Interviewer: The target is a methyltransferase from a viral metagenome, and the sequence shown may be just one domain of it.
Target sequence: MPSIDLAFLLTLKDDITQYHCFIETGTYNGDTTFSIEPYFNTVYTIEFSEKYYRNTKNRYNGNKIQFILGDSSIVFNTLLPTLTDRCIFFLDGHWSCGDTGRSEKDCPLVEEITHINNLFRNDAIIIIDDYRVFGTDTWQNINKEHLLSILEKRITNMYHLDSECAKDDRLIIHIKKISE
Starting binder, a 65-residue minibinder: MIVTLSREEAERMARELRKIVREGKVGEQWAPTLRRFADKFETEPIVEIKAEEAEGLRRIIRSAQ
Shapes and effects alike are computed here, by a structural model whose predictions are plausible but have not been tested in the laboratory.

Interviewer: Let's begin with T to A at position 33, in the binder's second helix. What does T33 touch, and is the variant predicted to be a stronger or weaker binder than the starting design?

Designer: T33 rests against the target's Y39. The variant is predicted to be weaker, by a large margin, so T33 stays. The model finds no placement for it that it trusts, so there are no new contacts to read. Alanine is smaller and lacks threonine's hydroxyl, which probably costs some contact with Y39, though that alone hardly explains so large a drop.

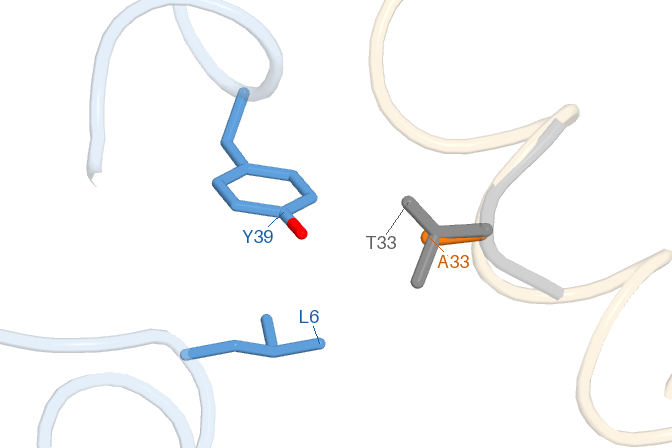
Close-up of T33A, with the old side chain in gray, the new one in orange and the target's L6 and Y39 in blue. Here and below, any dashes link polar atoms that lie close in one sampled model; the description keeps to bonds found in a majority of the models.

Interviewer: Next is R to Q at position 36, in the same helix. Is predicted binding to the target diminished?

Designer: R36 only grazes the target's Y39 to begin with. Predicted binding is undiminished, but it isn't enhanced either, so the starting design remains the best. Q36 has no lasting contact with the target. Elsewhere, the binder's W30 now reaches the target's I16, and S63 reaches D14. The mutation removes a positive charge, and the likely reason so little changes is that the charge had no firm partner on the target.

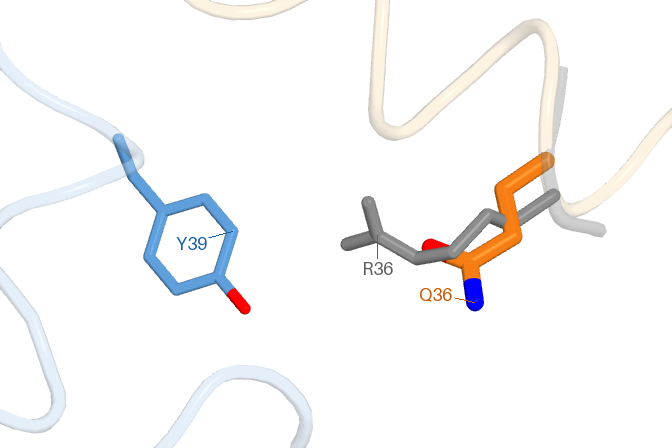
Close-up of R36Q beside the target's Y39.

Interviewer: I'm weighing Q to P at position 29, near the start of helix 2. Does the model expect it to make the binder stick better?

Designer: Q29 lies against Y39 and F40 of the target. Expected binding stays roughly where it was, and Q29 is kept. P29 covers Y39 and F40 as well, and adds N41. The backbone of the binder's G27 also hydrogen-bonds the backbone of the target's T17, and W30 gains I16. Proline still offers a nonpolar surface to the two aromatic residues, which may be why nothing is lost overall.

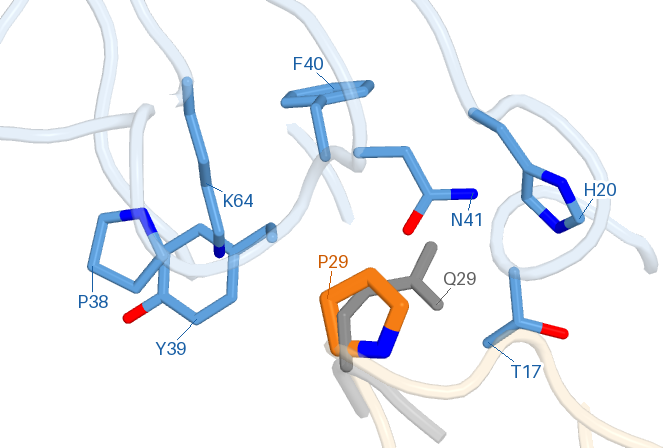
Close-up of Q29P, with the target's T17, H20, P38, Y39, F40, N41 and K64.

Interviewer: Now E to Y at position 52, in helix 3. Would that be considered an affinity-maturing change, going by the predictions?

Designer: E52 sits over the target's A7 and T11. The answer is no: the mutation is predicted to erode affinity severely, and E52 stays. The model can't settle on a way to dock this variant, so its contacts are unknown. My inference is one of size, since tyrosine is much bulkier than glutamate and may not fit over A7 and T11.

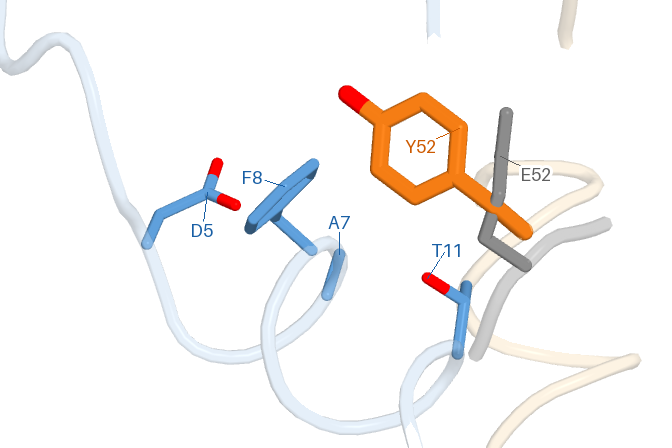
Close-up of E52Y, with the target's D5, A7, F8 and T11.

Interviewer: One position along is E to M at 53. Stronger or weaker than the best design so far?

Designer: E53 packs against A7 and L10 of the target, which is an odd setting for a charged residue. The prediction is neither; the variant is about on par, and E53 remains. M53 keeps both contacts and adds L6, while I60 gains L10, W30 gains I16 and S63 gains D14. Against that, the binder's K50 loses its salt bridge with the target's D5, and E52 lets go of A7. Methionine's nonpolar chain suits these neighbours, but the losses elsewhere may offset the gain.

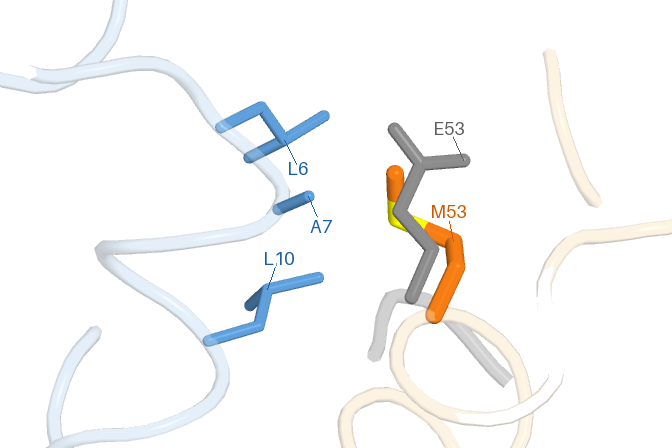
Close-up of E53M, with the target's L6, A7 and L10.

Interviewer: What about K to R at position 25, in the loop before helix 2? Is predicted binding diminished?

Designer: K25 comes near the target's Q18 without really engaging it. Predicted binding is undiminished and essentially level, so K25 stays. In the variant, the backbone of R25 hydrogen-bonds Q18. S63 gains D14, and K50 loses its salt bridge with D5. The mutation swaps one positive side chain for another, and the new bond comes from the backbone, so a small effect is unsurprising.

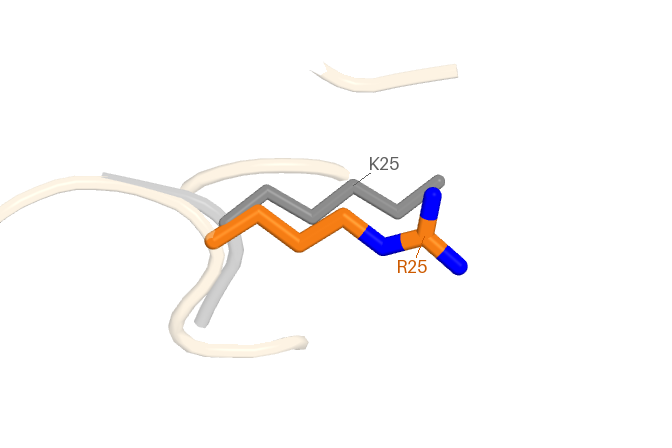
Close-up of K25R, where no target residue lies close enough to be drawn.

Interviewer: Back to position 29, this time Q to S. Does it make the binder stick better in the model's view?

Designer: Q29 is still the residue lying on Y39 and F40. The model expects no real change, and the best design so far stands. S29 is shorter, yet its side chain hydrogen-bonds the backbone of Y39 and it touches F40 and N41. W30 picks up L9 and I16, and T33 picks up L6, while I60 loses T17. A small polar residue probably trades surface contact for a hydrogen bond here, leaving the balance even.

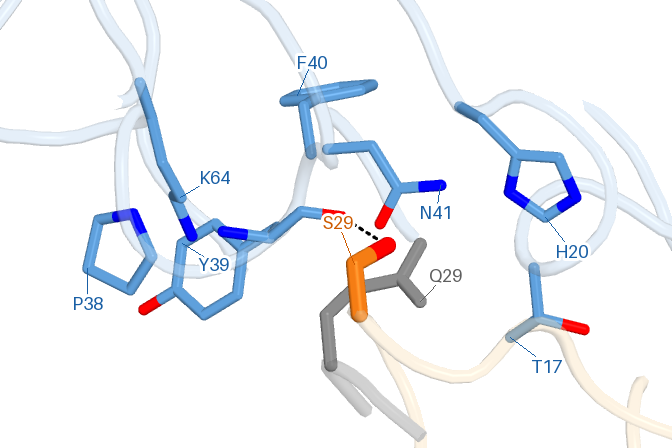
Close-up of Q29S, with the target's T17, H20, P38, Y39, F40, N41 and K64.

Interviewer: Then V to Q at position 26, in the loop. Is this an affinity-maturing change, as predicted?

Designer: V26 packs against the target's T17. Predicted affinity stays flat, so V26 is retained. Q26 forms hydrogen bonds to T17 and Q18, and its backbone hydrogen-bonds T17 too. W30 also reaches I16. However, K50 loses D5 and E52 loses A7. Glutamine's polar side chain suits polar T17 and Q18, but those bonds perhaps only make up for the contacts given away elsewhere.

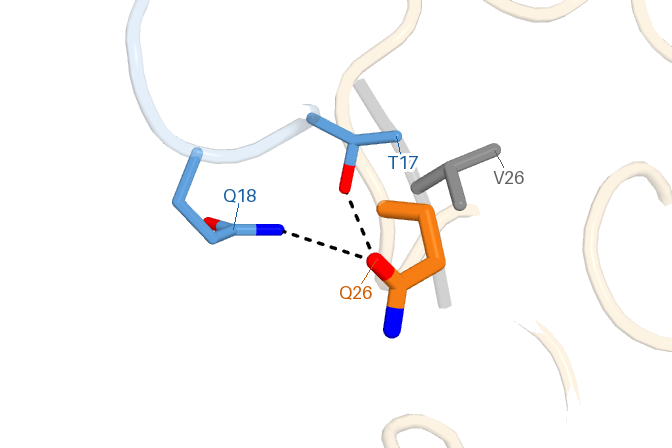
Close-up of V26Q, with the target's T17 and Q18.

Interviewer: Position 36 again, now R to K. Stronger or weaker?

Designer: R36 is the residue with only a passing touch on Y39. The variant is predicted to be neither, and R36 stays in place. K36 makes no lasting contact with the target. The positive charge is kept, and the result matches that of glutamine, which removes it. That suggests the charge at this position matters little to the target.

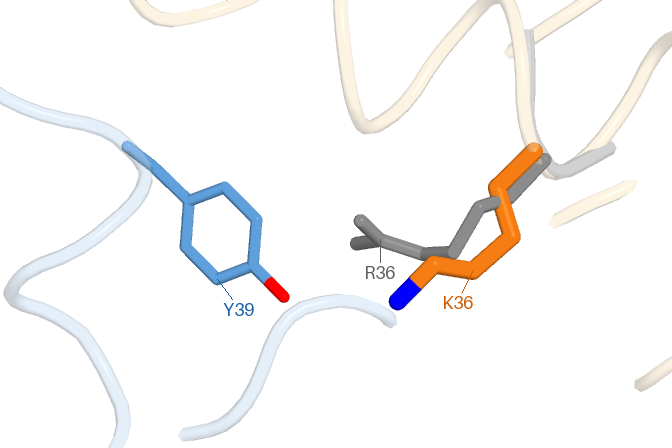
Close-up of R36K beside the target's Y39.

Interviewer: And position 52 again, with E to L. Is predicted binding diminished?

Designer: E52 covers A7 and T11 in the best design so far. Predicted binding is undiminished, and about the same as before, so E52 is kept. L52 holds on to T11 but not A7, and the side chain of the binder's R59 gains a hydrogen bond to the backbone of T11. Leucine carries no charge, so the glutamate's charge is probably not essential. Leucine is also smaller than tyrosine, which fits the idea that bulk is the problem at 52.

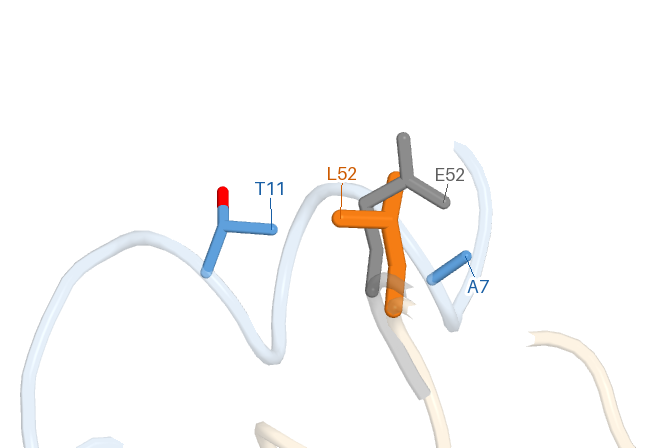
Close-up of E52L, with the target's A7 and T11.

Interviewer: Returning to position 53, I'd value your view on E to V. Does it make the binder stick better?

Designer: E53 is the charged residue against A7 and L10. Yes, binding is predicted to improve, and V53 is carried forward into a new best design. V53 touches the same two target residues. W30 gains I16 and S63 gains D14, while E52 loses A7. Valine is nonpolar and compact, which plausibly suits A7 and L10. Methionine is nonpolar too but only draws level, so removing the charge may not be the whole story.

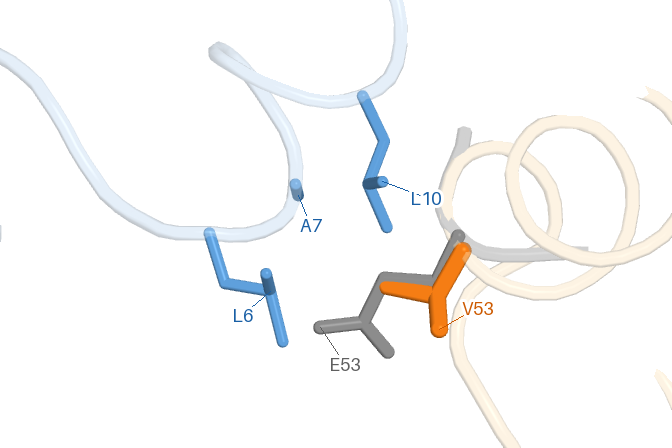
Close-up of E53V, with the target's L6, A7 and L10.

Interviewer: With V53 in place, take M to L at position 13, in helix 1. Would the model call it affinity-maturing?

Designer: M13 has no lasting contact with the target. Even so, yes: the mutation is predicted to mature affinity, and L13 joins V53 in the best design so far. L13 doesn't touch the target either. One nonpolar residue replaces another away from the interface, and the contacts don't explain the gain.

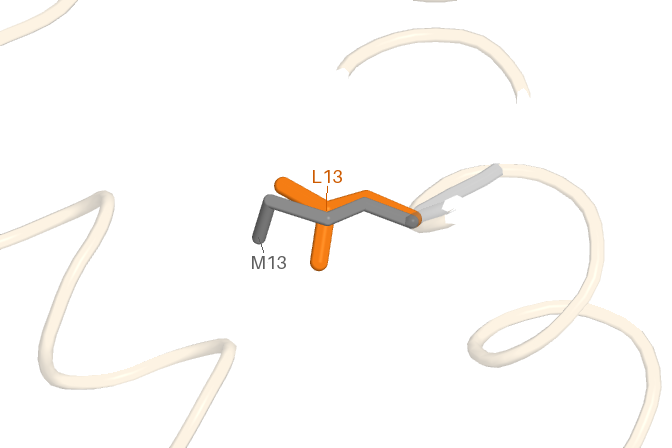
Close-up of M13L, where no target residue lies close enough to be drawn.

Interviewer: Now W to F at position 30, in helix 2. Stronger or weaker?

Designer: W30 is the busiest residue here. It packs on the target's L6, L10, I16, T17 and Y39, and its side chain hydrogen-bonds the backbone of Y39. The variant is predicted to be weaker, so W30 stays. F30 keeps L6, T17 and Y39 but loses L10, I16 and the hydrogen bond. Q29 gains a hydrogen bond to the backbone of T17, while V26 and G27 lose their contacts with T17, and I60 loses L10. Phenylalanine is aromatic but smaller, and its side chain can't replace tryptophan's hydrogen bond.

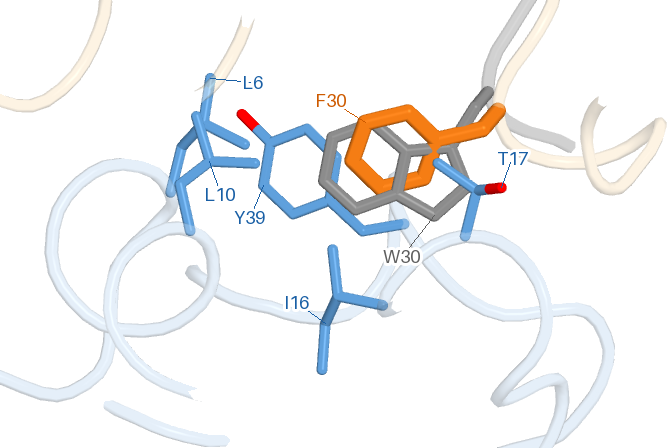
Close-up of W30F, with the target's L6, L10, I16, T17 and Y39.

Interviewer: Same position, W to T. Is predicted binding diminished?

Designer: The starting point is the same broad set of contacts made by W30. Yes, predicted binding is diminished, and drastically, so W30 is kept. The model offers no docked arrangement it trusts. Threonine is small and not aromatic, so it likely leaves much of the surface that tryptophan covers exposed.

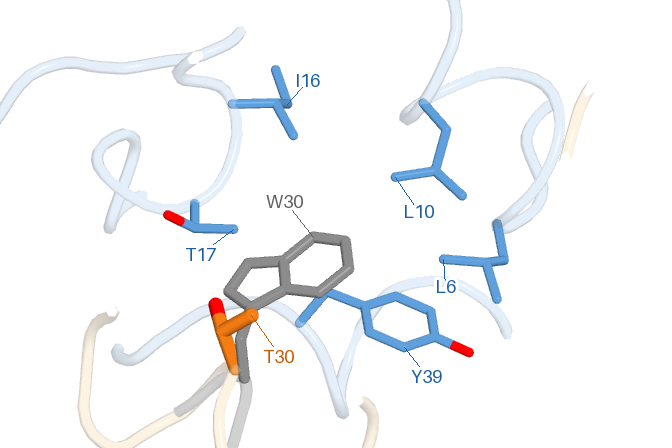
Close-up of W30T, with the variant laid onto the earlier design's pose and the target's L6, L10, I16, T17 and Y39 shown.

Interviewer: Toward the end of helix 3, consider S to N at position 63. Is the binder expected to stick better?

Designer: S63 touches the target's D14. Yes, improved binding is predicted, and N63 is carried forward alongside V53 and L13. N63 reaches both D14 and D15, and Q29's side chain gains a hydrogen bond to the backbone of T17. Asparagine is larger than serine, still polar and uncharged, so it probably covers more of this acidic patch without adding repulsion.

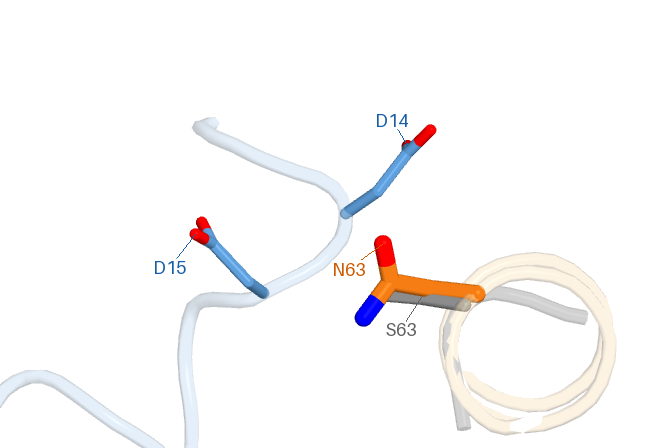
Close-up of S63N, with the target's D14 and D15.

Interviewer: Next, G to P at position 27, in the loop. Affinity-maturing, by prediction?

Designer: G27 uses its backbone to hydrogen-bond T17 of the target. Yes, the mutation is predicted to mature affinity, and P27 enters the best design so far. P27 gives up those bonds and packs on T17 and H20 instead. Q29 now hydrogen-bonds H20, K50 has its salt bridge with D5, and E52 touches A7. In exchange, K25 loses its backbone bond to Q18, V26 loses T17, and Q29 loses its bond to T17's backbone. Proline has a nonpolar side chain where glycine has none, which may account for the new packing.

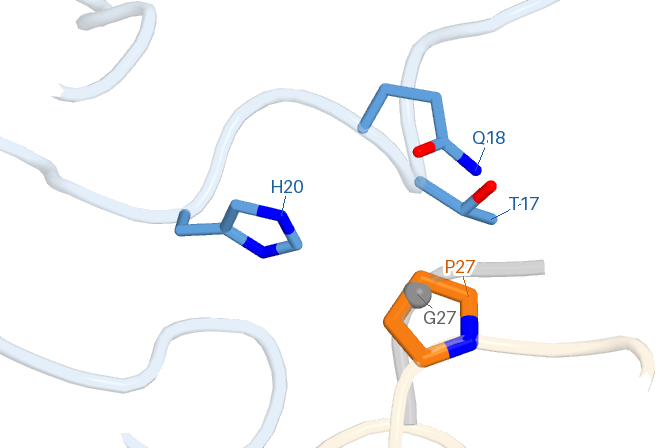
Close-up of G27P, with the target's T17, Q18 and H20.

Interviewer: W to F at position 30 comes up once more, now with V53, L13, N63 and P27 present. Stronger or weaker?

Designer: In this design W30 packs on L6, T17 and Y39, and still hydrogen-bonds the backbone of Y39. The variant is predicted to be far weaker, and W30 stays. This time the model finds no arrangement it trusts, so no contacts can be compared. The same inference holds, that phenylalanine is smaller and lacks the hydrogen bond, but the contacts don't show why the drop is larger here.

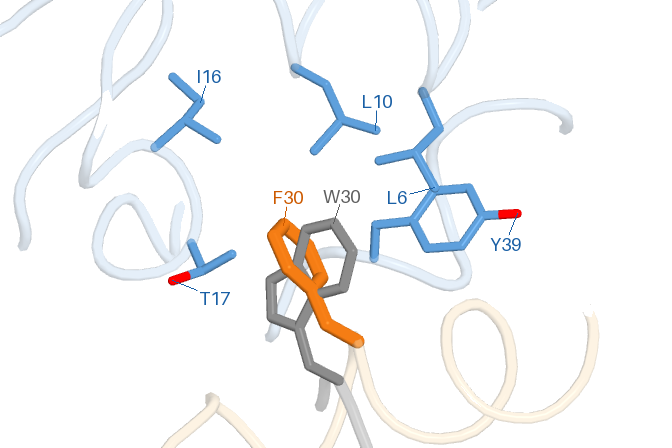
Close-up of W30F in the later design, with the target's L6, L10, I16, T17 and Y39.

Interviewer: So which design is the overall best?

Designer: The one carrying E53V, M13L, S63N and G27P together. It is predicted to bind far better than the starting design, and the model is confident in its interface.
Final binder: MIVTLSREEAERLARELRKIVREGKVPEQWAPTLRRFADKFETEPIVEIKAEVAEGLRRIIRNAQ

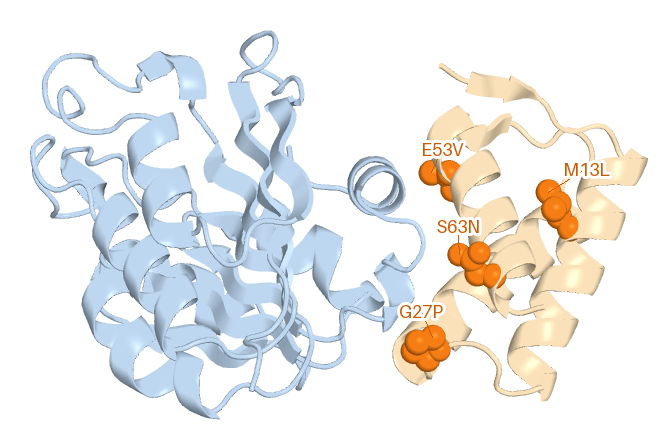
The whole final complex, with the target in pale blue, the binder in pale orange and the side chains that differ from the start as orange spheres.

Interviewer: What does this target want from a binder?

Designer: The predictions favor a large aromatic residue at 30 that can also hydrogen-bond, which means tryptophan. It covers L6, T17 and Y39, and both phenylalanine and threonine do worse there. They also favor keeping threonine at 33, against Y39, where alanine fares badly.

Interviewer: And helix 3?

Designer: At 53, facing A7 and L10, they favor compact, nonpolar valine over glutamate or methionine. At 52, glutamate and leucine are equally acceptable, but bulky tyrosine is best avoided. At 63, near D14 and D15, polar asparagine beats serine. R59 is untested, but its salt bridge with D14 looks worth keeping.

Interviewer: Where is there more freedom?

Designer: Position 29 tolerates glutamine, proline or serine, and 36 tolerates arginine, glutamine or lysine. Single swaps at 25 and 26 also change little. In the loop, proline at 27 is favored over glycine, though several contacts shift with it, so the cause is uncertain. K50's salt bridge with D5 comes and goes among variants predicted to be level, so it seems helpful at most. Leucine at 13 is favored too, for reasons the interface doesn't reveal.